# Fitting an antibody to the strand-and-loop face of a Hint domain

The target is a Hedgehog/Intein (Hint) domain-containing protein from Aliidongia, possibly one domain of a longer chain. The binder is an antibody Fv. The site poses a mixed chemical problem: oily residues such as F65, L70, I104 and A109 lie close to polar H106 and acidic E111, with prolines and open backbone between them. A binder has to cover the grease and still offer hydrogen bonds to the polar spots.

Every structure and every outcome on this page is computed: it reports how a prediction model sees the interface, and nothing here is a lab measurement.

The prefixes H: and L: mark the binder's heavy and light chains; residues without a prefix belong to the target. Numbering runs sequentially along each chain, not by an antibody scheme.

Target sequence: MVVLATVDGNDLTWIAADRSLIVTRHGRIIRFTSGDIDVVTAPGSTDPVADGAVAAGDCMRLLDFPKAQLFSVPAQSTLAATGQARVTLLHGEITTRSFTETGISHPLAWEFENHFYLDAETKRVWQSNQNVTPQLPPIKIRVLRPYSGDIA

Starting design: VH: DVQLVESGGGLVQPGGSRKLSCAASGFTFSDNFMHWVRQAPEMGLEWVAYISKKGLVKYYGDTVKGRFTISRDNPKNTLFLQMTSLRSEDTAMYYCARIESYDLEPGKGFDYWGQGTSVTVSS VL: NIMLTQSPSSLAVSAGERVTMSCKSTQSLSQGYDGKSFLAWYQQKPGQSPKLLIYWASTRASGVPDRFTGSGSGTDFTLTINSVQPEDLAVYYCHQNYQVPTFGGGTKLEIK

Co-folded model of the target and the binder:
Amino acid sequence: MVVLATVDGNDLTWIAADRSLIVTRHGRIIRFTSGDIDVVTAPGSTDPVADGAVAAGDCMRLLDFPKAQLFSVPAQSTLAATGQARVTLLHGEITTRSFTETGISHPLAWEFENHFYLDAETKRVWQSNQNVTPQLPPIKIRVLRPYSGDIA
Amino acid sequence: DVQLVESGGGLVQPGGSRKLSCAASGFTFSDNFMHWVRQAPEMGLEWVAYISKKGLVKYYGDTVKGRFTISRDNPKNTLFLQMTSLRSEDTAMYYCARIESYDLEPGKGFDYWGQGTSVTVSS
Amino acid sequence: NIMLTQSPSSLAVSAGERVTMSCKSTQSLSQGYDGKSFLAWYQQKPGQSPKLLIYWASTRASGVPDRFTGSGSGTDFTLTINSVQPEDLAVYYCHQNYQVPTFGGGTKLEIK
């Protein structure tokens, strides 16, 4: 379980009890730090999820792994709409639009499948299952208490 | 000892079909992306296709896209290439090959190649 | 897709001479100023399957003699054989795995 620690524009920083750190931008994990693992989305990425503009189409993210001294490693992926799903919030259920992202990093021989569940009206990501590094299983995120502040 | 053994080649008429196989041993097959590479007589190497570890991702070279299908049977340590609508320019030696990688160590290159299986497309 | 152009297409040298050959890509194969270049070199002797010589632009594969040296970054790469031996008669290919894999057209090395 993680708690919201800081807000910087659209970047939300979440901290776990073990000092693991997750930064999200519009629901995309853009940084994950835990123990010896550190992965960061680098500048120059094309990422509809991080841009808050999720639609079917292609993504090209560049990933930095500073502790492994790997920088701007490409991850190509494709987003596809995959129907509807109901998500349980603290105050009830809502119907979400489901998106599946299938991707690959050629240099790392790493394939991944991510899932995003978006509010049909606001496009907020309420639930996701995201692969951030070959070193870990997917990270599951479920928003139980929506952040209601104005994100400029 | 890593071994890759291709089979299923031979003579085929234009427009015909053929399925190549590659039997793998000496490594964990399901932990590796697998590739097909071909070489026409007296010509250079041409990458044909690859398939990811779980088969979620498949990529094809432009000259074969829409006609060839790569697949794998991980329990049987076997890679396949289904070829259809064969043309004379598909005449080549077909190799299966792998690129070894771990977690964050990037792939080195094709460190193991099979001996190849020959496909001849002739009327 | 990323295209690789090798030059020259062929060359002939005497044993003991230094040889260089070029591989140029249409896009950078390096990541940042400290990133790896995802380019490999292969040797194919007559009648044989290709053999990996160099990976990550400059790292020799296991068992490859010191006379083989890879260099370059970004879009421009070079394979150098510092003192060519008779057994180096082969075609040499470059290959990228930065994106969907592609090979260069090859450089044929003849001795004498």
């Amino acid at each position: 379980m993680v708690v919201l620690a800081t807000v910087d524009g659209n970047d939300l920083t979440w901290i776990a009890a073990d000092r693991s750190l997750i930064v999200t931008r519009h629901g995309r994990i853009i940084r994950f730090t835990s123990g010896d693992i550190d992965v960061v989305t680098a500048p120059g990425s094309t990422d509809p999820v991080a841009d808050g503009a999720v639609a079917a189409g292609d993504c090209m993210r560049l990933l930095d792994f500073p502790k492994a001294q790997l920088f701007s490693v490409p991850a190509q992926s494709t987003l596809a709409a995959t129907g509807q799903a109901r998500v349980t919030l603290l105050h009830g259920e809502i119907t979400t639009r489901s998106f599946t992202e299938t991707g690959i990093s050629h240099p790392l021989a790493w394939e991944f499948e991510n899932h995003f569940y978006l509010d049909a009206e606001t496009k907020r990501v309420w639930q996701s299952n995201q692969n951030v590094t070959p070193q870990l299983p997917p990270i599951k995120i479920r928003v139980l208490r929506p952040y209601s502040g104005d994100i400029a | 000892d890593v071994q890759l053994v291709e089979s299923g080649g031979g003579l085929v008429q234009p427009g015909g079909s053929r399925k190549l196989s590659c039997a793998a041993s000496g490594f964990t097959f399901s932990d590796n992306f697998m590739h097909w590479v071909r070489q026409a007589p007296e010509m250079g190497l041409e990458w044909v296709a690859y398939i990811s570890k779980k088969g979620l991702v498949k990529y094809y070279g432009d000259t074969v896209k829409g006609r060839f299908t790569i697949s794998r049977d991980n329990p049987k340590n076997t890679l396949f290439l289904q070829m259809t609508s064969l043309r004379s320019e598909d005449t080549a030696m077909y190799y299966c090959a792998r690129i070894e990688s771990y977690d964050l160590e990037p792939g080195k290159g094709f460190d193991y190649w099979g001996q190849g299986t020959s496909v001849t497309v002739s009327s | 897709n990323i295209m690789l152009t090798q030059s020259p297409s062929s060359l002939a040298v005497s044993a003991g001479e230094r040889v260089t050959m070029s591989c140029k890509s249409t896009q950078s194969l390096s990541q940042g100023y400290d990133g790896k270049s995802f380019l490999a070199w292969y040797q194919q002797k007559p009648g044989q399957s290709p053999k990996l010589l160099i990976y990550w632009a400059s790292t020799r594969a296991s068992g490859v003699p010191d006379r083989f040296t890879g260099s370059g970054s970004g879009t421009d790469f070079t394979l150098t054989i510092n003192s060519v031996q008779p057994e180096d008669l082969a075609v040499y290919y470059c290959h990228q795995n930065y994106q969907v894999p592609t090979f260069g057209g090859g450089t044929k090395l003849e001795i004498k």

In the starting model, H:F33 in CDR-H1 rests on I104 and A109. In CDR-H2, H:Y50 hydrogen-bonds to H106, and H:S52 and its neighbors gather around E111. In CDR-H3, H:L104 reaches F65, A68, P134 and Q135, while the backbones of H:G107 and P107 pair. The light chain adds lighter contacts around F71, S72, P74 and P107.

## Trial 1: H:D103G + L:Q99S

These swaps shorten an acidic side chain in CDR-H3 and a polar one in CDR-L3. The prediction calls it level with the starting design, which stays the current lead. Neither original residue does much: H:D103 grazes L108, P134 and Q135, and L:Q99 grazes M60 and H106. Afterwards H:G103 only brushes P134 and L:S99 only brushes H106. With so little contact at stake, a flat result is unsurprising.

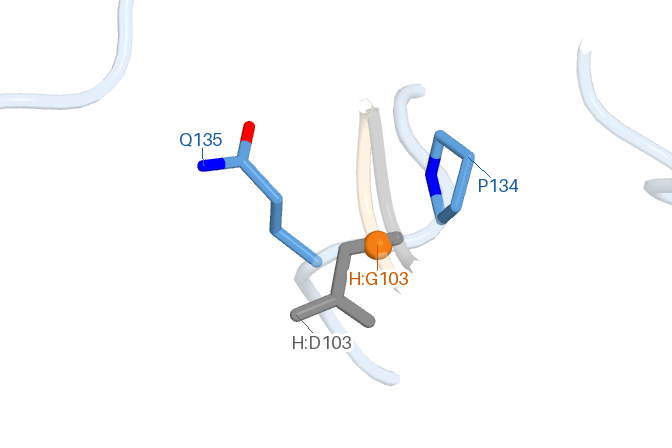
Close-up of H:D103G near target residues P134 and Q135, with the old side chain in gray, the new one in orange and the target's residues in blue. In every panel, a dashed line is a polar contact in that particular model; some don't hold up in repeat predictions, and the text doesn't count them.

## Trial 2: H:F33R + H:G107M

One swap puts a positive charge in CDR-H1; the other gives a bare CDR-H3 glycine a long, oily side chain. The pair is predicted to bind more weakly, so the lead stands. H:R33 gains a salt bridge with E111 and a hydrogen bond to the backbone of A109, but loses the contact H:F33 made with I104. H:M107 keeps the backbone pairing and adds contact with P107 and A109. Nearby, H:Y50 trades its hydrogen bond with H106 for one with E111, and H:S52 loses its own bond to E111. The new charge pair probably does not repay this reshuffling.

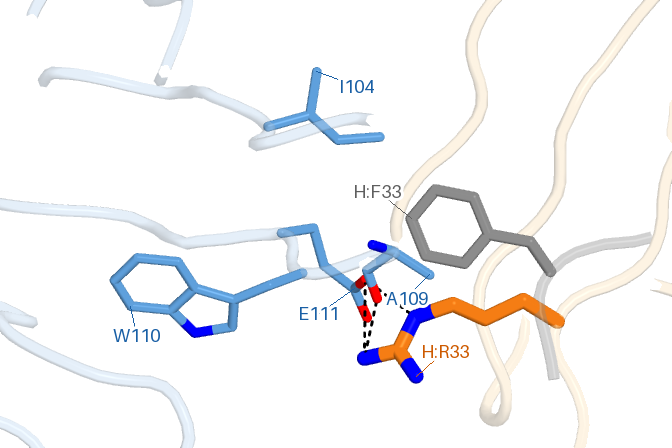
Close-up of H:F33R near target residues I104, A109, W110 and E111.

## Trial 3: H:P106K + L:Q99F

Here a CDR-H3 proline becomes a charged lysine, and a CDR-L3 glutamine becomes a bulky aromatic. The variant falls far behind in the prediction and is dropped. H:P106 had been resting on L70 and L108, while L:Q99 merely skimmed M60 and H106. The model no longer commits to a binding pose, so there are no new contacts to read. Lysine's charge is a likely mismatch for two leucines, but the trial cannot separate the swaps.

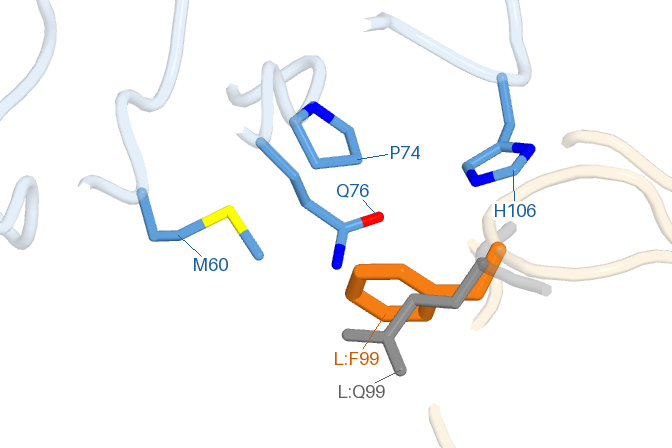
Close-up of L:Q99F near target residues M60, P74, Q76 and H106.

## Trial 4: H:G55S + H:G107N

Two glycines gain small polar side chains, one in CDR-H2 and one in CDR-H3. The pair comes out ahead in the prediction, and both swaps are carried forward. H:S55 still only skirts E111, as the glycine did. H:N107 keeps the backbone pairing with P107, adds a side-chain hydrogen bond to the backbone of H106, and now touches P107. H:S101 also picks up a hydrogen bond to the backbone of A109, while H:P106 loses L108 and L:D34 loses F71. The polar asparagine plausibly helps by meeting open backbone, though H:G55S is not ruled out as a contributor.

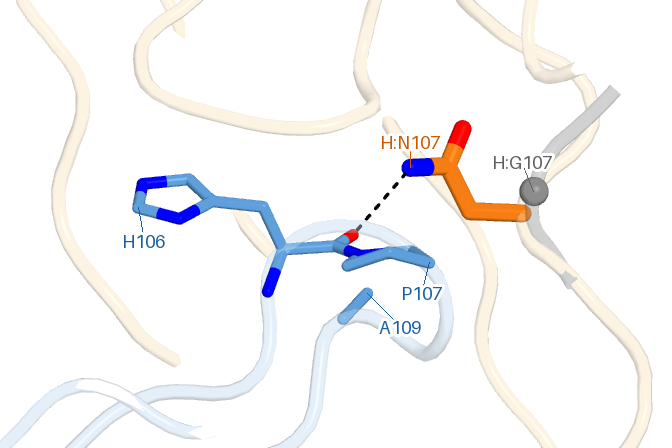
Close-up of H:G107N near target residues H106, P107 and A109.

## Trial 5: H:S52Y + H:P106V

A small CDR-H2 serine becomes a large tyrosine, and the CDR-H3 proline becomes valine. This is a large predicted loss, and the current lead is unchanged. H:S52 had been hydrogen-bonding to E111 at close range, and H:P106 had been touching L70. The model finds no dependable pose for the variant. Tyrosine's bulk may be too much beside E111, but either swap could be to blame.

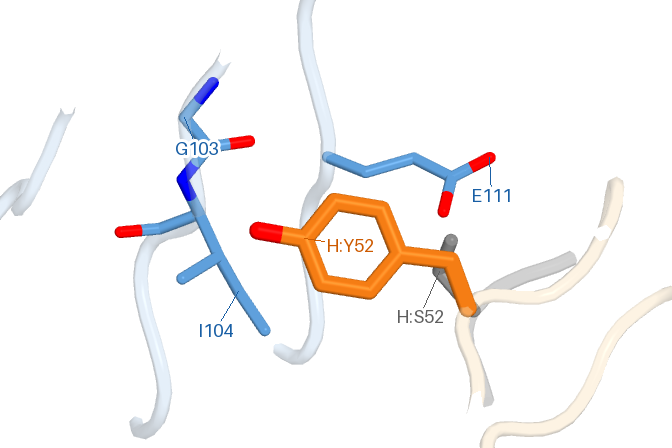
Close-up of H:S52Y near target residues G103, I104 and E111.

## Trial 6: L:Y33N + L:F38R

Both swaps replace an aromatic in CDR-L1, one with a small polar residue and one with a charged one. Together they are predicted to bind more weakly, and the lead holds. L:Y33 had lain against F71 and L:F38 against P107. L:N33 now only skims Q69 and F71, and L:R38 only skims L70 and P107. L:D34 gains contact with L70, but H:S101 loses its contact with A109. The likeliest reading is that this greasy stretch misses its aromatic surface.

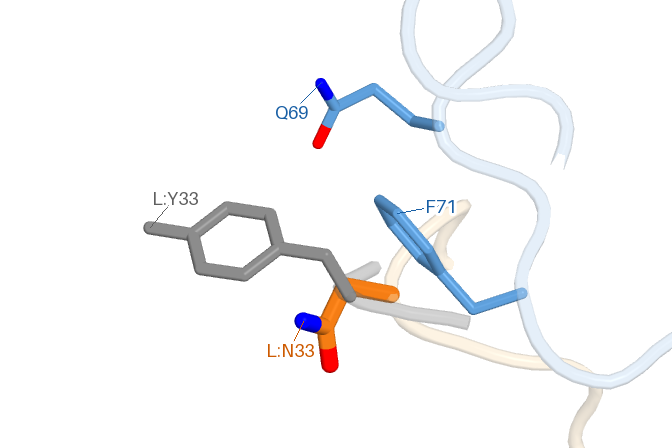
Close-up of L:Y33N near target residues Q69 and F71.

## Trial 7: L:G32I + L:N97P

A CDR-L1 glycine becomes oily isoleucine, and a CDR-L3 asparagine becomes proline. The result is a predicted gain, and both swaps join the lead. The immediate contacts give little reason for it: L:G32 skims F71 and L:I32 skims L70, while L:P97 stays as loosely placed near H106 and P107 as L:N97 was. The contacts do not explain the gain, nor show which swap matters.

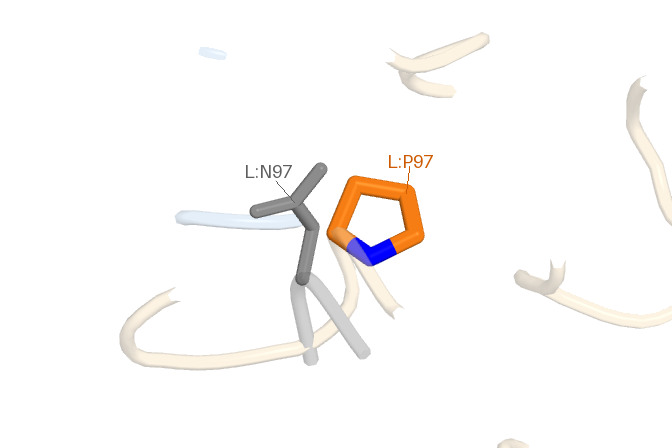
Close-up of L:N97P; no target residue is close enough to be drawn.

## Trial 8: H:L104P + H:N107Y

Both swaps fall in CDR-H3: an oily leucine becomes proline, and the recently added asparagine becomes tyrosine. The variant lands far behind in the prediction and is set aside. H:L104 had been filling space beside F65, P134 and Q135, and H:N107 had been hydrogen-bonding to the backbone of H106. The pose is now unreliable, so how these contacts change cannot be read. Losing leucine's reach and asparagine's small polar group are both plausible causes.

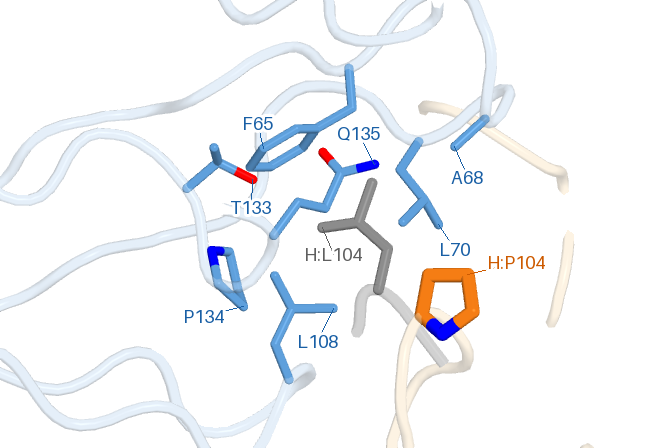
Close-up of H:L104P, with the variant laid onto the earlier design's pose, near target residues F65, A68, L70, L108, T133, P134 and Q135.

## Trial 9: H:L56I + H:I99V + L:D34E + L:Q99S

Four conservative swaps arrive together, in CDR-H2, CDR-H3, CDR-L1 and CDR-L3. The set is predicted to bind more tightly, and all four are kept. H:I56 holds the backbone hydrogen bond to E111 and exchanges contact with E113 for contact with T102. H:V99 still just reaches A109, L:E34 has no steady partner, and L:S99 only brushes H106. Elsewhere, H:D103 gains a hydrogen bond to Q135, H:L104 gains L70, and the backbone of L:I32 pairs with that of F71. These added contacts fit the gain, but no single swap can claim it.

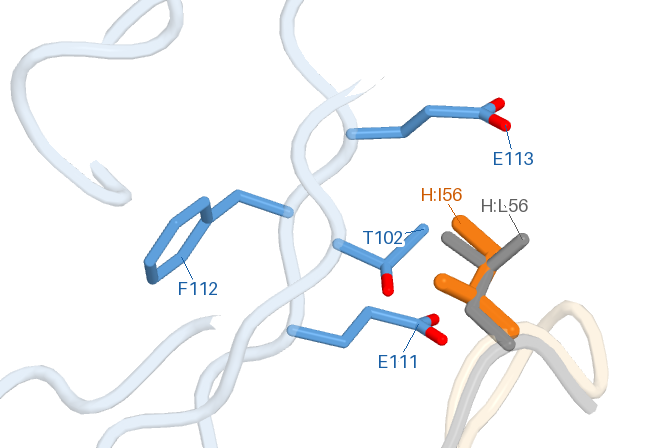
Close-up of H:L56I near target residues T102, E111, F112 and E113.

## Trial 10: H:Y50D + H:S52N + H:N107Y + L:S99G

Three heavy-chain positions and one light-chain position change at once. The outcome is a steep predicted loss, so none is kept. In the lead, H:Y50 covers I104 and hydrogen-bonds to H106, H:S52 hydrogen-bonds to E111, and H:N107 bonds to the backbone of H106; L:S99 contributes little. The model cannot place the variant with confidence. Aspartate gives up tyrosine's aromatic surface and adds a negative charge in the neighborhood of E111, a probable handicap among several.

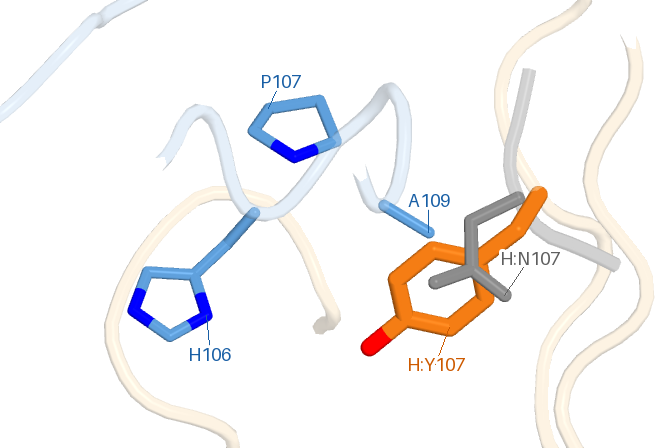
Close-up of H:N107Y near target residues H106, P107 and A109.

## Trial 11: L:F38Y + L:Y98W

One aromatic replaces another at two light-chain positions, in CDR-L1 and CDR-L3. The prediction sees no real difference, and the lead stays as it is. L:Y38 rests on P107 just as L:F38 did. L:W98 keeps P107 and adds P74. Against that, H:D103 loses its hydrogen bond to Q135, and both H:L104 and L:I32 lose L70. Gains and losses seem to balance.

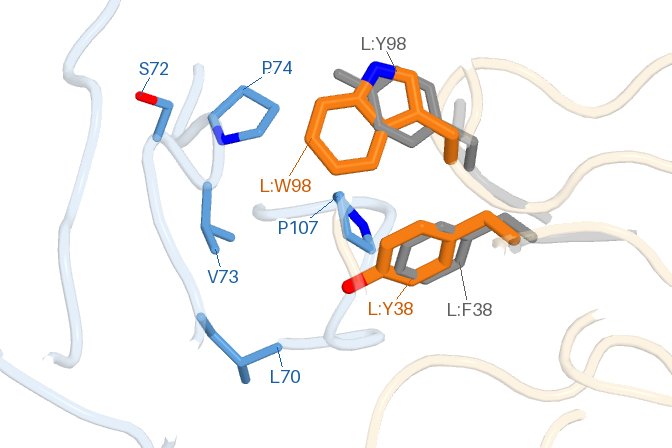
Close-up of L:Y98W and L:F38Y near target residues L70, S72, V73, P74 and P107.

## Trial 12: H:Y59L + H:P106D

A CDR-H2 tyrosine becomes leucine, and the CDR-H3 proline becomes acidic aspartate. The pair drops far behind in the prediction, leaving the lead in place. H:Y59 had been lying against H106, and H:P106 had been skimming L70 and P107. No trustworthy pose emerges. Leucine lacks the aromatic ring that met H106, and aspartate sets a charge near oily L70; either could contribute.

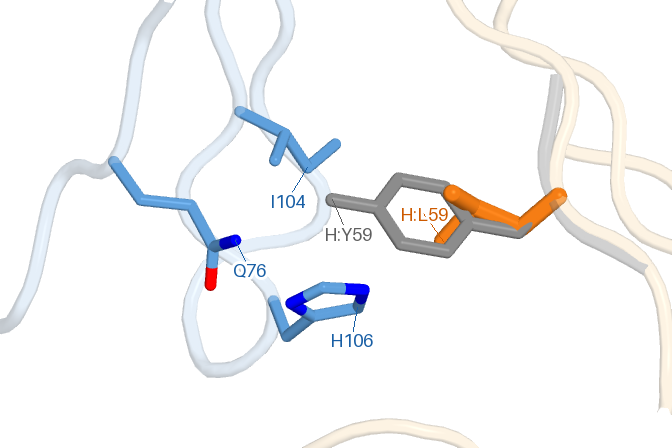
Close-up of H:Y59L, with the variant laid onto the earlier design's pose, near target residues Q76, I104 and H106.

## Trial 13: H:L104Y + L:I32Y

Two oily side chains, in CDR-H3 and CDR-L1, become tyrosine. The prediction puts this far behind, and the lead remains. H:Y104 keeps F65, P134 and Q135, adds A68 and a hydrogen bond to Q135, but loses L70. L:I32 had touched L70, V73, P74 and P107 and paired its backbone with F71; L:Y32 touches only S72. H:S101 also loses its hydrogen bond to the backbone of A109. The bulkier, more polar ring probably fits the isoleucine's oily surroundings poorly.

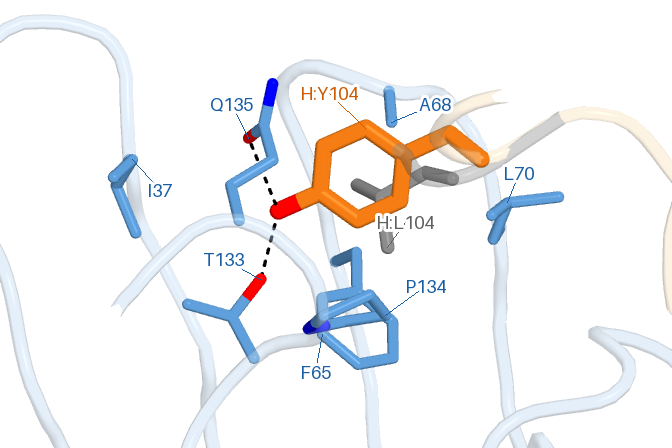
Close-up of H:L104Y near target residues I37, F65, A68, L70, T133, P134 and Q135.

## Trial 14: H:L104K + H:N107Y

In CDR-H3, the leucine becomes lysine and the asparagine becomes tyrosine. It is another large predicted loss, and neither swap is kept. H:K104 only skims A68 and Q135, where H:L104 had held F65, L70, P134 and Q135. H:Y107 keeps the backbone pairing and contact with P107 but loses the side-chain bond to the backbone of H106. H:P106, L:Q31 and L:Y33 gain some contact, while H:S101 loses its hydrogen bond. A charge among oily neighbors is a likely cost.

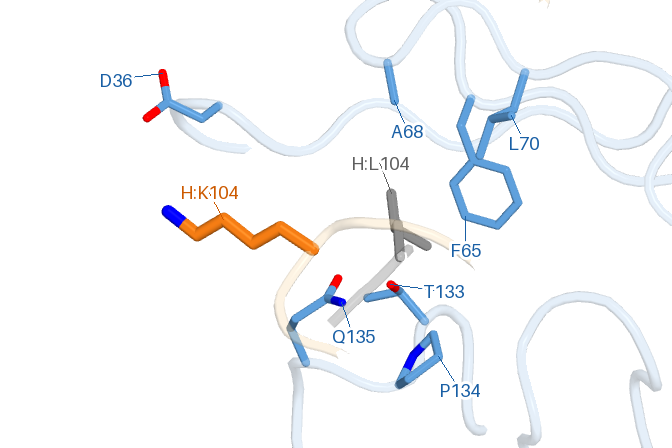
Close-up of H:L104K near target residues D36, F65, A68, L70, T133, P134 and Q135.

## Trial 15: H:F33L + H:S55I + H:L104V + L:I32L

Four swaps change the size or shape of side chains in CDR-H1, CDR-H2, CDR-H3 and CDR-L1. The set comes out behind in the prediction, and the lead stands. H:L33 keeps A109 but gives up I104, W110 and E111. H:I55 has no steady contact. H:V104 retains all four of the leucine's partners, so its contacts show no penalty. L:L32 merely skims F71, losing the isoleucine's wider contact and backbone pairing. The smaller surface at H:33 and the lost light-chain contacts are the likelier causes.

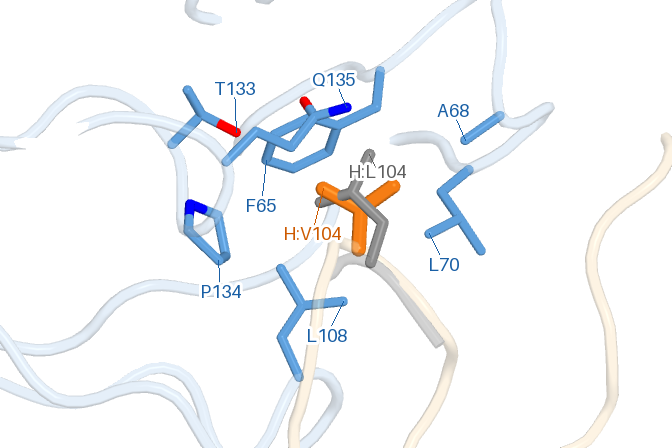
Close-up of H:L104V near target residues F65, A68, L70, L108, T133, P134 and Q135.

## Trial 16: H:D103N + H:P106N + L:Y33R + L:S99Y

Two CDR-H3 residues, one in CDR-L1 and one in CDR-L3 change together. The variant is predicted to bind far more weakly and is not carried forward. H:N103 loses the hydrogen bond to Q135, and H:N106 stays only loosely in touch with L70, P107 and L108. L:R33 shifts from Q69 and L70 to F71, and L:Y99 still just skims H106. L:I32, itself unchanged, loses L70, V73 and its backbone pairing with F71. The charged arginine may disturb this oily corner, though the swaps cannot be separated.

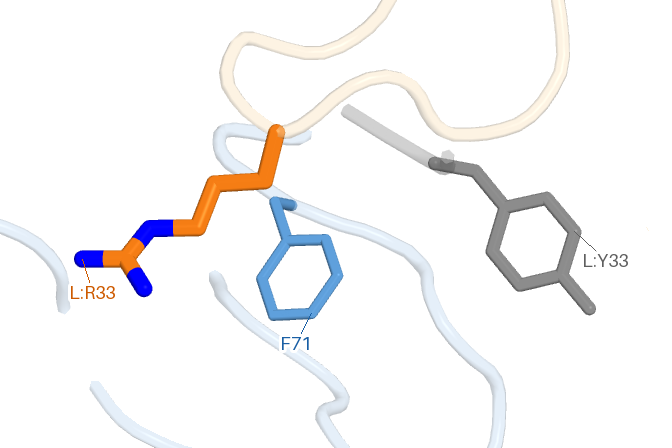
Close-up of L:Y33R, with the old binder laid onto the new pose, near target residue F71.

## Trial 17: L:I32L + L:P97D + L:Y98W + L:V100Y

All four swaps are in the light chain, one in CDR-L1 and three in CDR-L3. The prediction places the set behind the current lead, which is kept. L:L32 holds V73 and P107 but loses L70, P74 and the backbone pairing with F71. L:D97 remains marginal, L:W98 adds P74, and L:Y100 gains H106, while H:N107 loses its contact with P107. The extra aromatic contact apparently does not make up for what is lost.

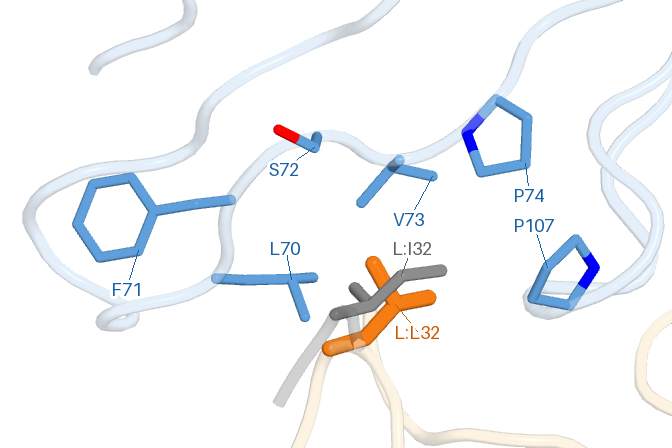
Close-up of L:I32L near target residues L70, F71, S72, V73, P74 and P107.

## The overall best

The lead set in Trial 9 is the overall best, and it is predicted to bind far more tightly than the start. It carries H:G55S, H:L56I, H:I99V, H:G107N, L:G32I, L:D34E, L:N97P and L:Q99S.

Final design: VH: DVQLVESGGGLVQPGGSRKLSCAASGFTFSDNFMHWVRQAPEMGLEWVAYISKKSIVKYYGDTVKGRFTISRDNPKNTLFLQMTSLRSEDTAMYYCARVESYDLEPNKGFDYWGQGTSVTVSS VL: NIMLTQSPSSLAVSAGERVTMSCKSTQSLSQIYEGKSFLAWYQQKPGQSPKLLIYWASTRASGVPDRFTGSGSGTDFTLTINSVQPEDLAVYYCHQPYSVPTFGGGTKLEIK

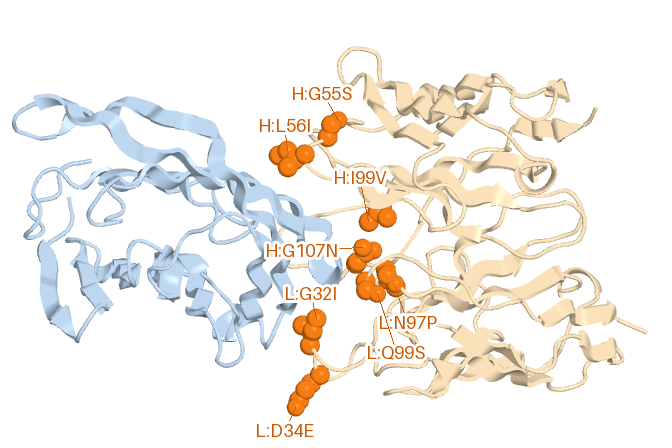
The whole final complex, with the target in pale blue, the binder in pale orange and the side chains that differ from the start as orange spheres.

## What this target wants from a binder

The predictions favor a heavy chain that does most of the work. At H:33 they favor phenylalanine over I104 and A109; arginine and leucine both appear in weaker sets. H:Y50 and H:Y59 supply aromatic surface at H106, and H:S52 offers a small polar group to E111. Replacements at these three positions appear only in sets that fare far worse, always with other swaps.

In CDR-H3, leucine at H:104 suits the oily pocket around F65 and L70. Proline, tyrosine and lysine there accompany large predicted losses; valine keeps the contacts, yet its set is also weaker. Proline at H:106 is best left alone, since lysine, valine, aspartate and asparagine all come with large losses. Asparagine at H:107 can reach the backbone of H106, which neither methionine nor tyrosine is seen to do.

On the light chain, isoleucine at L:32 fits the oily patch better than leucine or tyrosine appears to. Aromatics suit L:33 and L:38, where polar or charged replacements coincide with losses, and tyrosine at L:38 looks tolerable. Tryptophan at L:98 adds contact without a clear benefit. Serine at L:99 is acceptable.

What to avoid, on this evidence, is charge against the leucines and prolines, bulk beside E111, and trading broad contact for a single new bond. Most swaps were tried in company, so these remain leanings rather than rules.